# Designing a nanobody against RsfS

The target is the bacterial ribosomal silencing factor RsfS.

Target sequence: MNNLDIAKAIGKAAQDKKASRLVIQDLRNRSDICDYQVVCSASSDRQTQAICSSIEEYLKKNLQVRPIAIEGKQTGHWILIDYGSVIVHVFLEEIRDYYALEDLWSDADLVHLED

Starting nanobody, numbered sequentially along the chain: QVQLVESGGGSVQAGGSLRLSCAASGNTDNVRVYGWFRQAPGKEREGVAALSIIRGRAYYADSVKGRFTVSLDNAKNTVYLQMNSLKPEDTALYYCAATDSPLALWYFLAKFWDYWGQGTQVTVSA

In silico complex, binder last:
């Protein structure tokens, strides 16, 4: 199981809960922190929490992968899921716009989910 | 409730070295990342180095890689920044910072850091 497959699985699980503005950035030549960054958003804290749970359950069930850490799930305003070389951010829409994390690597290659 | 006090700043000629210290006190057991930032006159504060306790790794801005080393002495609760091969463009006010959240993953954006020191001046002359 490679980190690209993990990032894609995260993206699909987020889409199942109707995450908006899903972006997967390839950071392998841009950052020492991770290989891939997944950013998505939702309109309510309940939806961000549902997206987080969908990601956790899907990766556990289908890939037998568990996160190193999850932060922010209790409030649901900004959830970070640390899968080591893949980092996931699930934001409330307005919180995402304030931080604009994906703009740090605006020239990074994007990973597109296949149909 | 973390207090950070920097020391060790000063003036040095280009090519020289300095070691900055940051004494941490208070509820330091919860700190997940320590970092160093700098701000030159007329510029925005920028990240220099970060030490992630969670990952056990140090991270550096490209401009200082190979020249600067961040470290922590747990017994003294003191974070160090060893600065070698200093250049005039390293002249800045240097700040120690800390956070108790792993959400400071992107360690070089000041808005993600909870605790800050007052800064120590480093001046590198040609």
């Amino acid at each position: 199981m490679n980190n690209l497959d993990i990032a894609k699985a995260i993206g699909k699980a987020a889409q199942d809960k109707k995450a908006s503005r899903l972006v997967i950035q390839d950071l392998r030549n841009r950052s020492d922190i991770c290989d891939y960054q997944v950013v998505c958003s939702a309109s309510s804290d309940r939806q961000t929490q549902a997206i987080c749970s969908s990601i956790e359950e899907y990766l556990k069930k289908n890939l037998q992968v568990r996160p190193i850490a999850i932060e922010g799930k209790q409030t649901g305003h900004w959830i970070l899921i640390d899968y080591g070389s893949v980092i996931v951010h699930v934001f409330l829409e307005e919180i995402r716009d304030y931080y604009a994390l994906e703009d740090l690597w605006s020239d990074a290659d994007l990973v597109h989910l296949e149909d | 409730q973390v207090q950070l006090v920097e020391s060790g700043g000063g003036s040095v000629q280009a090519g020289g070295s300095l070691r900055l210290s940051c004494a941490a006190s208070g509820n330091t057991d919860n700190v997940r990342v320590y970092g160093w930032f700098r701000q030159a006159p007329g510029k925005e504060r920028e990240g220099v180095a970060a030490l992630s306790i969670i990952r056990g790794r140090a991270y550096y801005a490209d401009s200082v890689k190979g020249r600067f080393t961040v470290s922590l002495d747990n017994a003294k609760n003191t974070v160090y920044l060893q600065m070698n091969s200093l250049k005039p463009e390293d002249t800045a006010l240097y700040y120690c910072a800390a956070t108790d959240s792993p959400l400071a993953l992107w360690y070089f954006l000041a808005k993600f850091w909870d605790y800050w020191g007052q800064g120590t001046q480093v001046t590198v002359s040609a």

Every structure and binding effect described here is a computational prediction, not a measurement.

## 1. Arg55Lys+Leu103Phe

With Arg55Lys+Leu103Phe, the binder's predicted hold loosens, so the starting design remains the reference. There, binder Arg55 in CDR2 forms a salt bridge with target Asp82 and hydrogen-bonds to the target backbone at Ile33 and Gly84. Binder Leu103 in CDR3 rests against target Trp78 and Leu80. The mutant cannot be placed reliably, and neither mutation can be singled out.

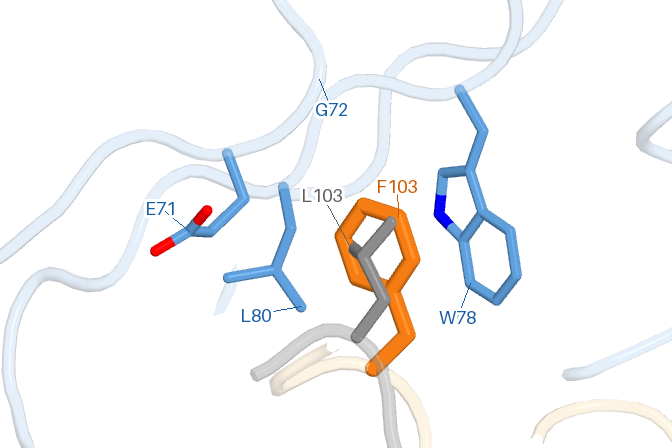
Leu103Phe (old side chain gray, new orange) with target Glu71, Gly72, Trp78 and Leu80 in blue. These views use one predicted model apiece and draw its polar contacts as dashes; the text counts only contacts that most of the models share.

## 2. Arg57Tyr+Leu103Ile

The predicted effect of Arg57Tyr+Leu103Ile is weaker binding. In the reference, binder Arg57 only grazes target Asp32. Isoleucine branches closer to the backbone than leucine and may fit target Trp78 and Leu80 less well, but the pose is too uncertain to tell.

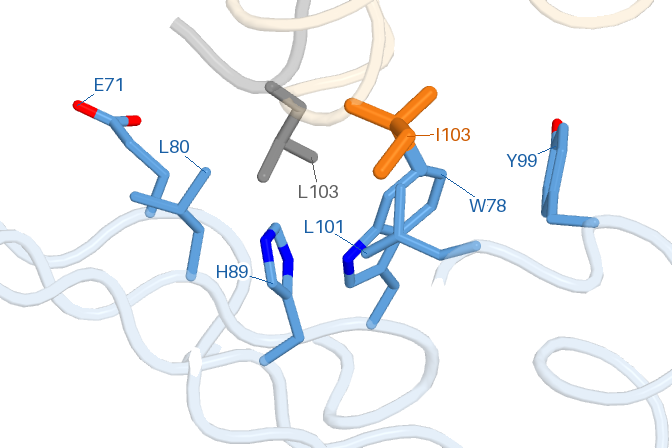
Leu103Ile with target residues including Glu71, Trp78 and Leu80.

## 3. Leu103Phe+Leu105Ile

Modelled binding after Leu103Phe+Leu105Ile stays about level, and neither mutation is kept. Binder Phe103 adds target Glu71 to the leucine's contacts, while Ile105 nearly loses hold of target Ile33. Binder Tyr107 gains contacts with target Gln37 and Trp105. Gains and losses may cancel.

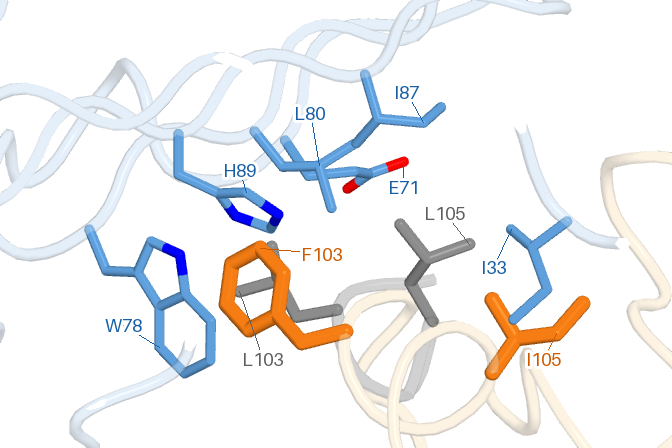
Leu103Phe+Leu105Ile with target residues including Ile33, Glu71, Trp78 and Leu80.

## 4. Tyr59Leu

The Tyr59Leu mutant is predicted to engage the target less strongly than the reference. Binder Tyr59 in CDR2 lies against target loop residues Asp32 and Ile33. With leucine no dependable pose emerges, suggesting that hydrophobicity alone is not enough here.

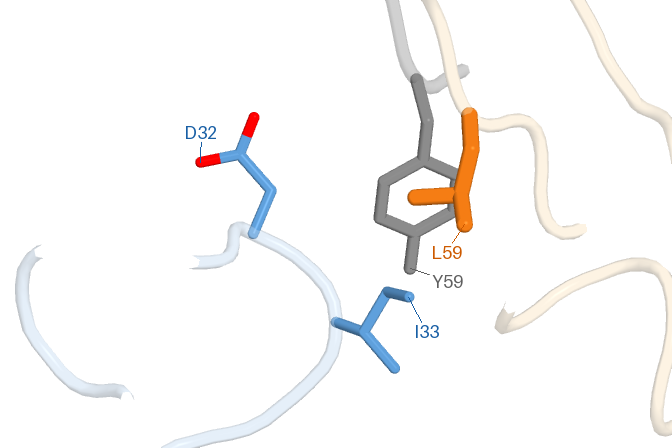
Tyr59Leu with target Asp32 and Ile33.

## 5. Pro102Leu+Trp106Tyr

With Pro102Leu+Trp106Tyr, the computed hold tightens, and this mutant becomes the reference. Binder Pro102 simply rests on target Glu71. Leucine, which has the backbone NH that proline lacks, makes a backbone hydrogen bond to that strand residue and reaches target Leu80. Binder Ser101 also gains a hydrogen bond to Glu71.

Binder Trp106 spans target Ile33, Cys34, Gln37, Leu101, Leu104 and Trp105, whereas the smaller tyrosine settles against target Ile33, Leu80 and Ile87. The new hydrogen bonds plausibly help, but the credit belongs to the pair.

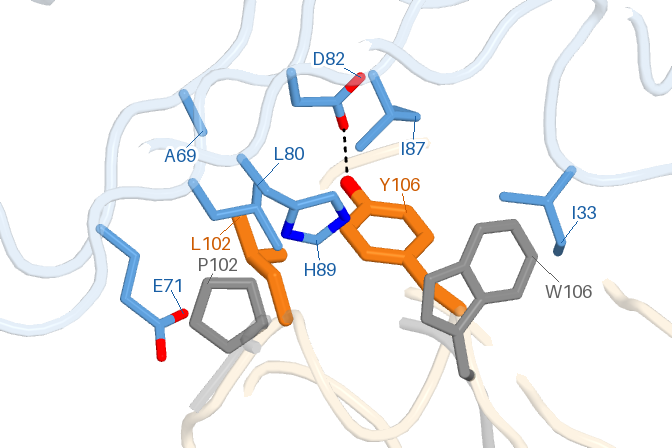
Pro102Leu+Trp106Tyr with target residues including Ile33, Glu71, Leu80 and Ile87.

## 6. Leu102Phe+Tyr107Arg

The expected effect of Leu102Phe+Tyr107Arg is weaker binding. Binder Phe102 keeps the backbone bond and touches more of the target. However, binder Tyr107 hydrogen-bonds to target Gln37 and covers target Leu101, Leu104 and Trp105, while arginine merely brushes Trp105. A charged side chain probably suits this hydrophobic patch poorly, although the two mutations are not separated.

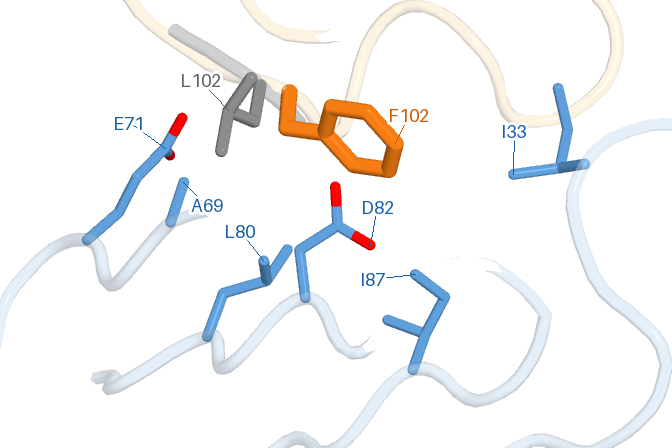
Leu102Phe with target residues including Ile33, Glu71, Leu80, Asp82 and Ile87.

## 7. Tyr106Ser

Modelled binding after Tyr106Ser moves downward. The ring's packing against target Ile33, Leu80 and Ile87 gives way to glancing contacts. Serine seems too small for this space, even though binder Leu109 and Phe112 pick up target Leu104 and Leu101, respectively.

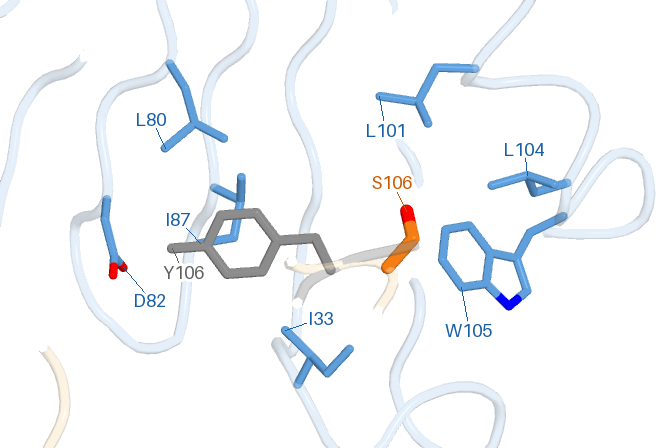
Tyr106Ser with target residues including Ile33, Leu80 and Ile87.

## 8. Leu109Gln

The Leu109Gln mutant is predicted to bind about as strongly as the reference, and is not kept. Binder Leu109 has no consistent partner in the reference, while glutamine leans on target Leu104. That contact apparently adds little.

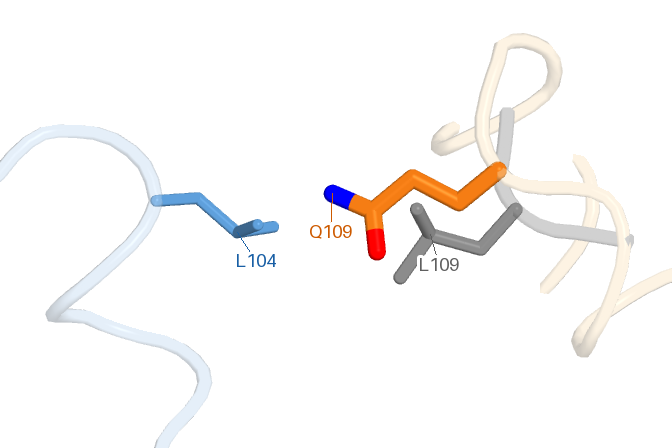
Leu109Gln with target Leu104.

## 9. Arg32Leu+Tyr59Leu

With Arg32Leu+Tyr59Leu, the predicted hold loosens greatly, and the binder's placement becomes uncertain. Leucine cannot reproduce the salt bridge from binder Arg32 in CDR1 to target Glu71. That loss may compound the cost of Tyr59Leu, already unfavorable alone in the starting design.

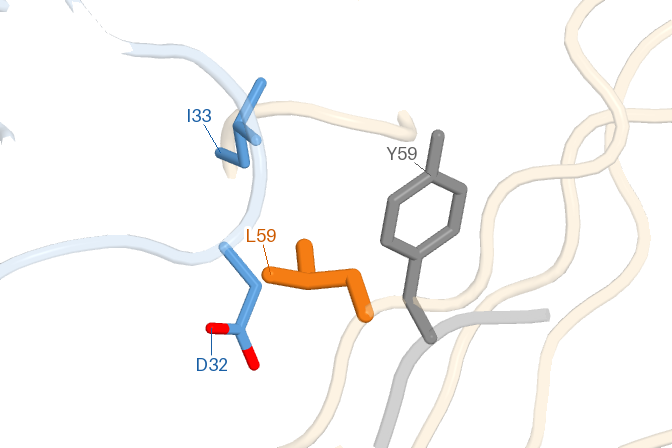
Tyr59Leu with target Asp32 and Ile33.

## 10. Tyr59Val+Phe112Gln

The computed effect of Tyr59Val+Phe112Gln is much weaker binding. The binder gives up the Tyr59 ring against target Asp32 and Ile33, and the Phe112 ring against target Trp78 and Tyr99. Losing packing in both CDR2 and CDR3 is a plausible cause, though there is no trustworthy pose to inspect.

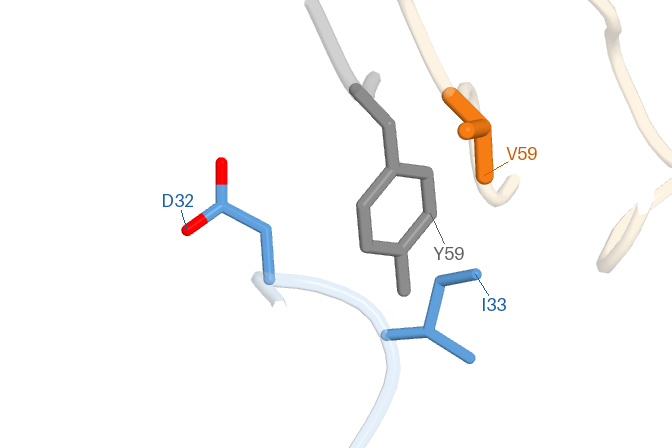
Tyr59Val with target Asp32 and Ile33.

## 11. Arg55Lys+Arg57Lys

Modelled binding after Arg55Lys+Arg57Lys falls. Binder Lys55 retains the salt bridge to target Asp82 and the backbone bond to target Gly84, but loses the packing there and the bond to target Ile33. Binder position 57 skims target Asp32 either way. Since charge is conserved, arginine's broader hydrogen-bonding group may be what matters.

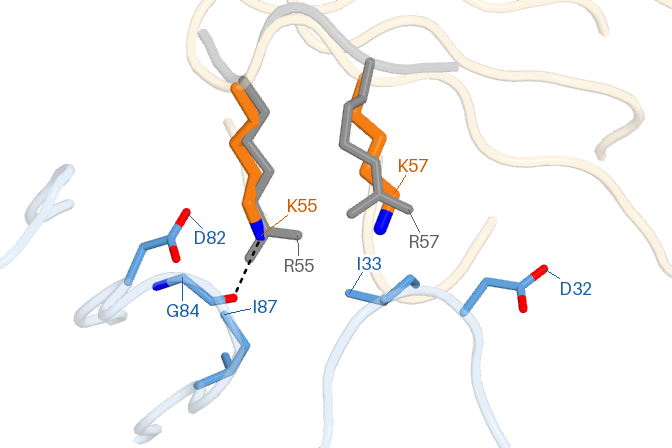
Arg55Lys+Arg57Lys with target Asp32, Ile33, Asp82, Gly84 and Ile87.

## 12. Leu103Phe

The Leu103Phe mutant is expected to engage the target about as strongly as the reference, so leucine stays. The ring keeps target Trp78 and adds target Glu71 and Leu80. Wider contact need not improve predicted binding.

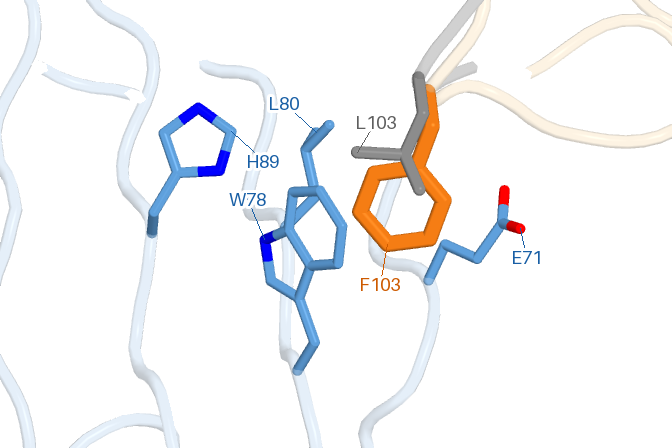
Leu103Phe with target Glu71, Trp78, Leu80 and His89.

## 13. Tyr59Asn+Phe112Met

With Tyr59Asn+Phe112Met, the modelled hold loosens. Binder Asn59 keeps target Ile33 but not Asp32, and Met112 leaves target Tyr99 and scarcely reaches Trp78. The pose shifts: binder Arg57 takes over from Arg55 on the target Ile33 backbone, and framework Lys65 loses its salt bridge to target Asp32. The losses seem to outweigh the new contacts.

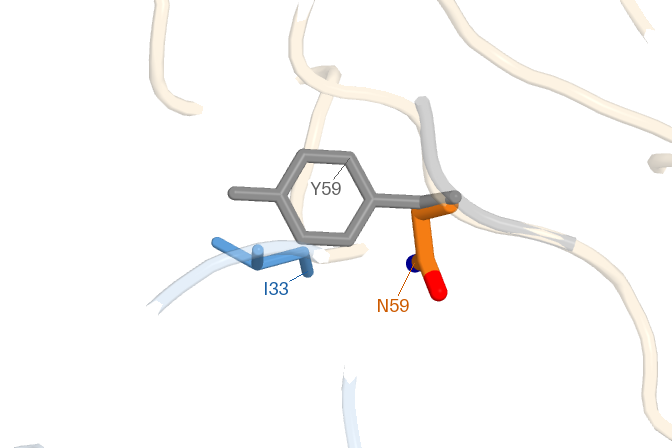
Tyr59Asn with target Ile33, the old binder laid onto the new pose.

## 14. Tyr106Pro

The predicted effect of Tyr106Pro is weaker binding. Proline still meets target Ile33 but no longer reaches target Leu80 or Ile87. Together with the serine result, this suggests that binder position 106 needs a large side chain.

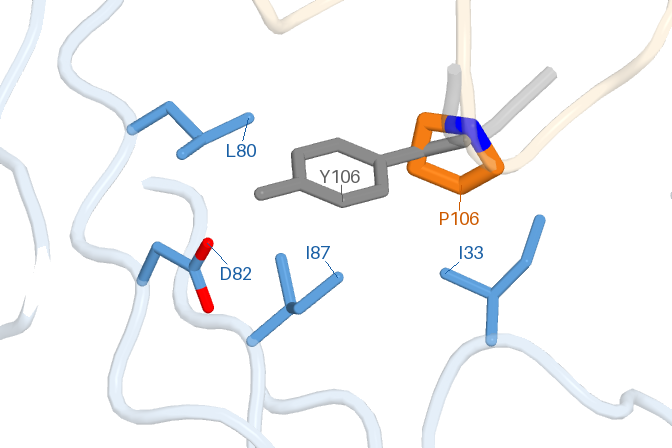
Tyr106Pro with target Ile33, Leu80, Asp82 and Ile87.

## 15. Tyr107Asp+Phe112Glu

Computed binding after Tyr107Asp+Phe112Glu moves downward. Binder Asp107 touches target Tyr99 in place of the Leu101, Leu104 and Trp105 patch, and binder Glu112 finds no lasting partner. The binder shifts, and its Arg55 loses the salt bridge and backbone bonds. Carboxylates are costly to bury, which probably makes them poor replacements for these rings.

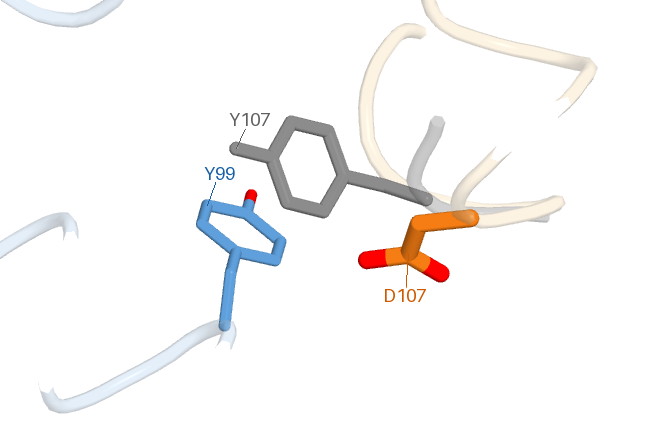
Tyr107Asp with target Tyr99, the old binder laid onto the new pose.

## 16. Arg32Lys+Tyr59His

The Arg32Lys+Tyr59His mutant is predicted to engage the target far more strongly, and becomes the reference. Local contacts do not explain this: binder Lys32 lacks the salt bridge to target Glu71, and His59 keeps only target Ile33.

The pose also changes. Binder Arg55 exchanges its bonds to target Ile33, Asp82 and Gly84 for one to Ser85, while binder Arg57 lies against target Ile33 and bonds to its backbone. The overall fit may be better, but Arg57 makes similar contacts in mutant 13, so these alone are unlikely to account for the gain.

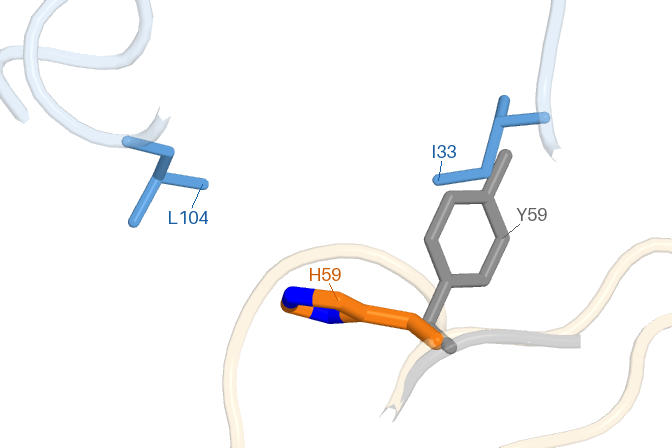
Tyr59His with target Ile33 and Leu104, the old binder laid onto the new pose.

## 17. Tyr107Phe

With Tyr107Phe, the predicted hold tightens, and the mutation is kept. In the shifted pose, binder Tyr107 sits among target Trp78, Tyr99, Leu101 and Leu104, hydrogen-bonding to the backbone of Tyr99 and Leu101. Phenylalanine keeps the packing without those bonds, and binder His59 comes away from target Ile33. Stripping water from the hydroxyl may cost more than its bonds repay.

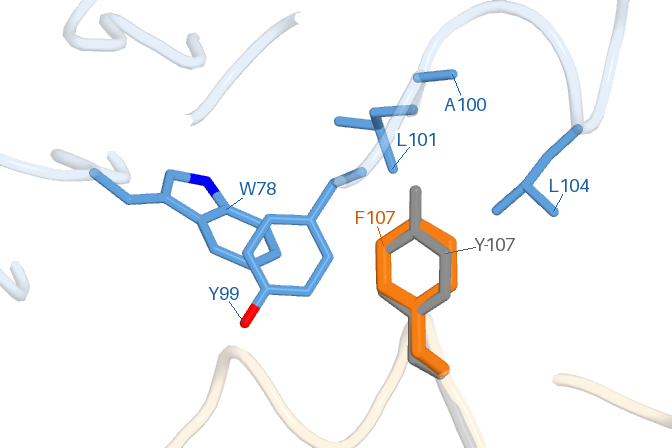
Tyr107Phe with target Trp78, Tyr99, Ala100, Leu101 and Leu104.

## What RsfS wants from a binder

The best design is mutant 17, which carries Arg32Lys+Tyr59His+Pro102Leu+Trp106Tyr+Tyr107Phe. It is predicted to bind far better than the start, with a confidently modelled interface.

Final sequence: QVQLVESGGGSVQAGGSLRLSCAASGNTDNVKVYGWFRQAPGKEREGVAALSIIRGRAHYADSVKGRFTVSLDNAKNTVYLQMNSLKPEDTALYYCAATDSLLALYFFLAKFWDYWGQGTQVTVSA

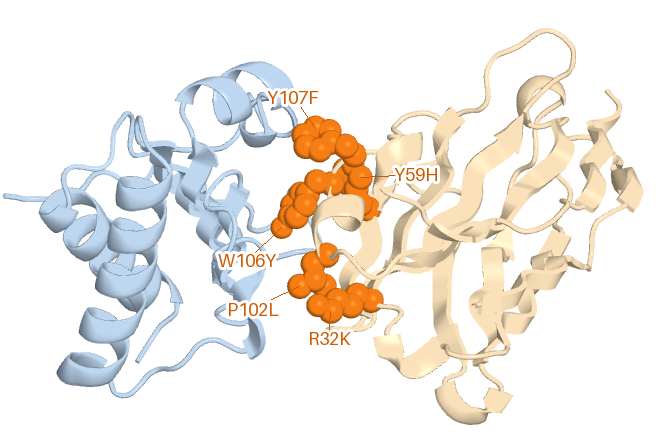
The final complex, target pale blue and binder pale orange, with side chains that differ from the start as orange spheres.

The predictions favor a CDR3 that covers the target's hydrophobic surface with rings. Binder Tyr106 ends up against target Ile33, Leu101, Leu104 and Trp105, with a hydrogen bond to His89. Binder Phe107 occupies the patch around target Trp78, and Phe112 meets target Tyr99. Beside target Glu71, the favored arrangement has hydrogen bonds from binder Ser101 and the Leu102 backbone. Binder positions 103 and 109 look more tolerant, accepting phenylalanine and glutamine, respectively, in the earlier pose.

In CDR2, the predictions favor keeping both arginines. Binder Arg55 bonds to target Ser85, while the initially marginal Arg57 finally supplies the salt bridge to target Asp82 and bonds to the backbone of Ile33 and Gly84. Binder Lys32 and His59 are favored as a pair, although neither carries the final interface.

The predictions argue against small residues at binder position 106 and leucine at 59. On the evidence of paired mutations, they also disfavor charge at 107 and loss of the ring at 112.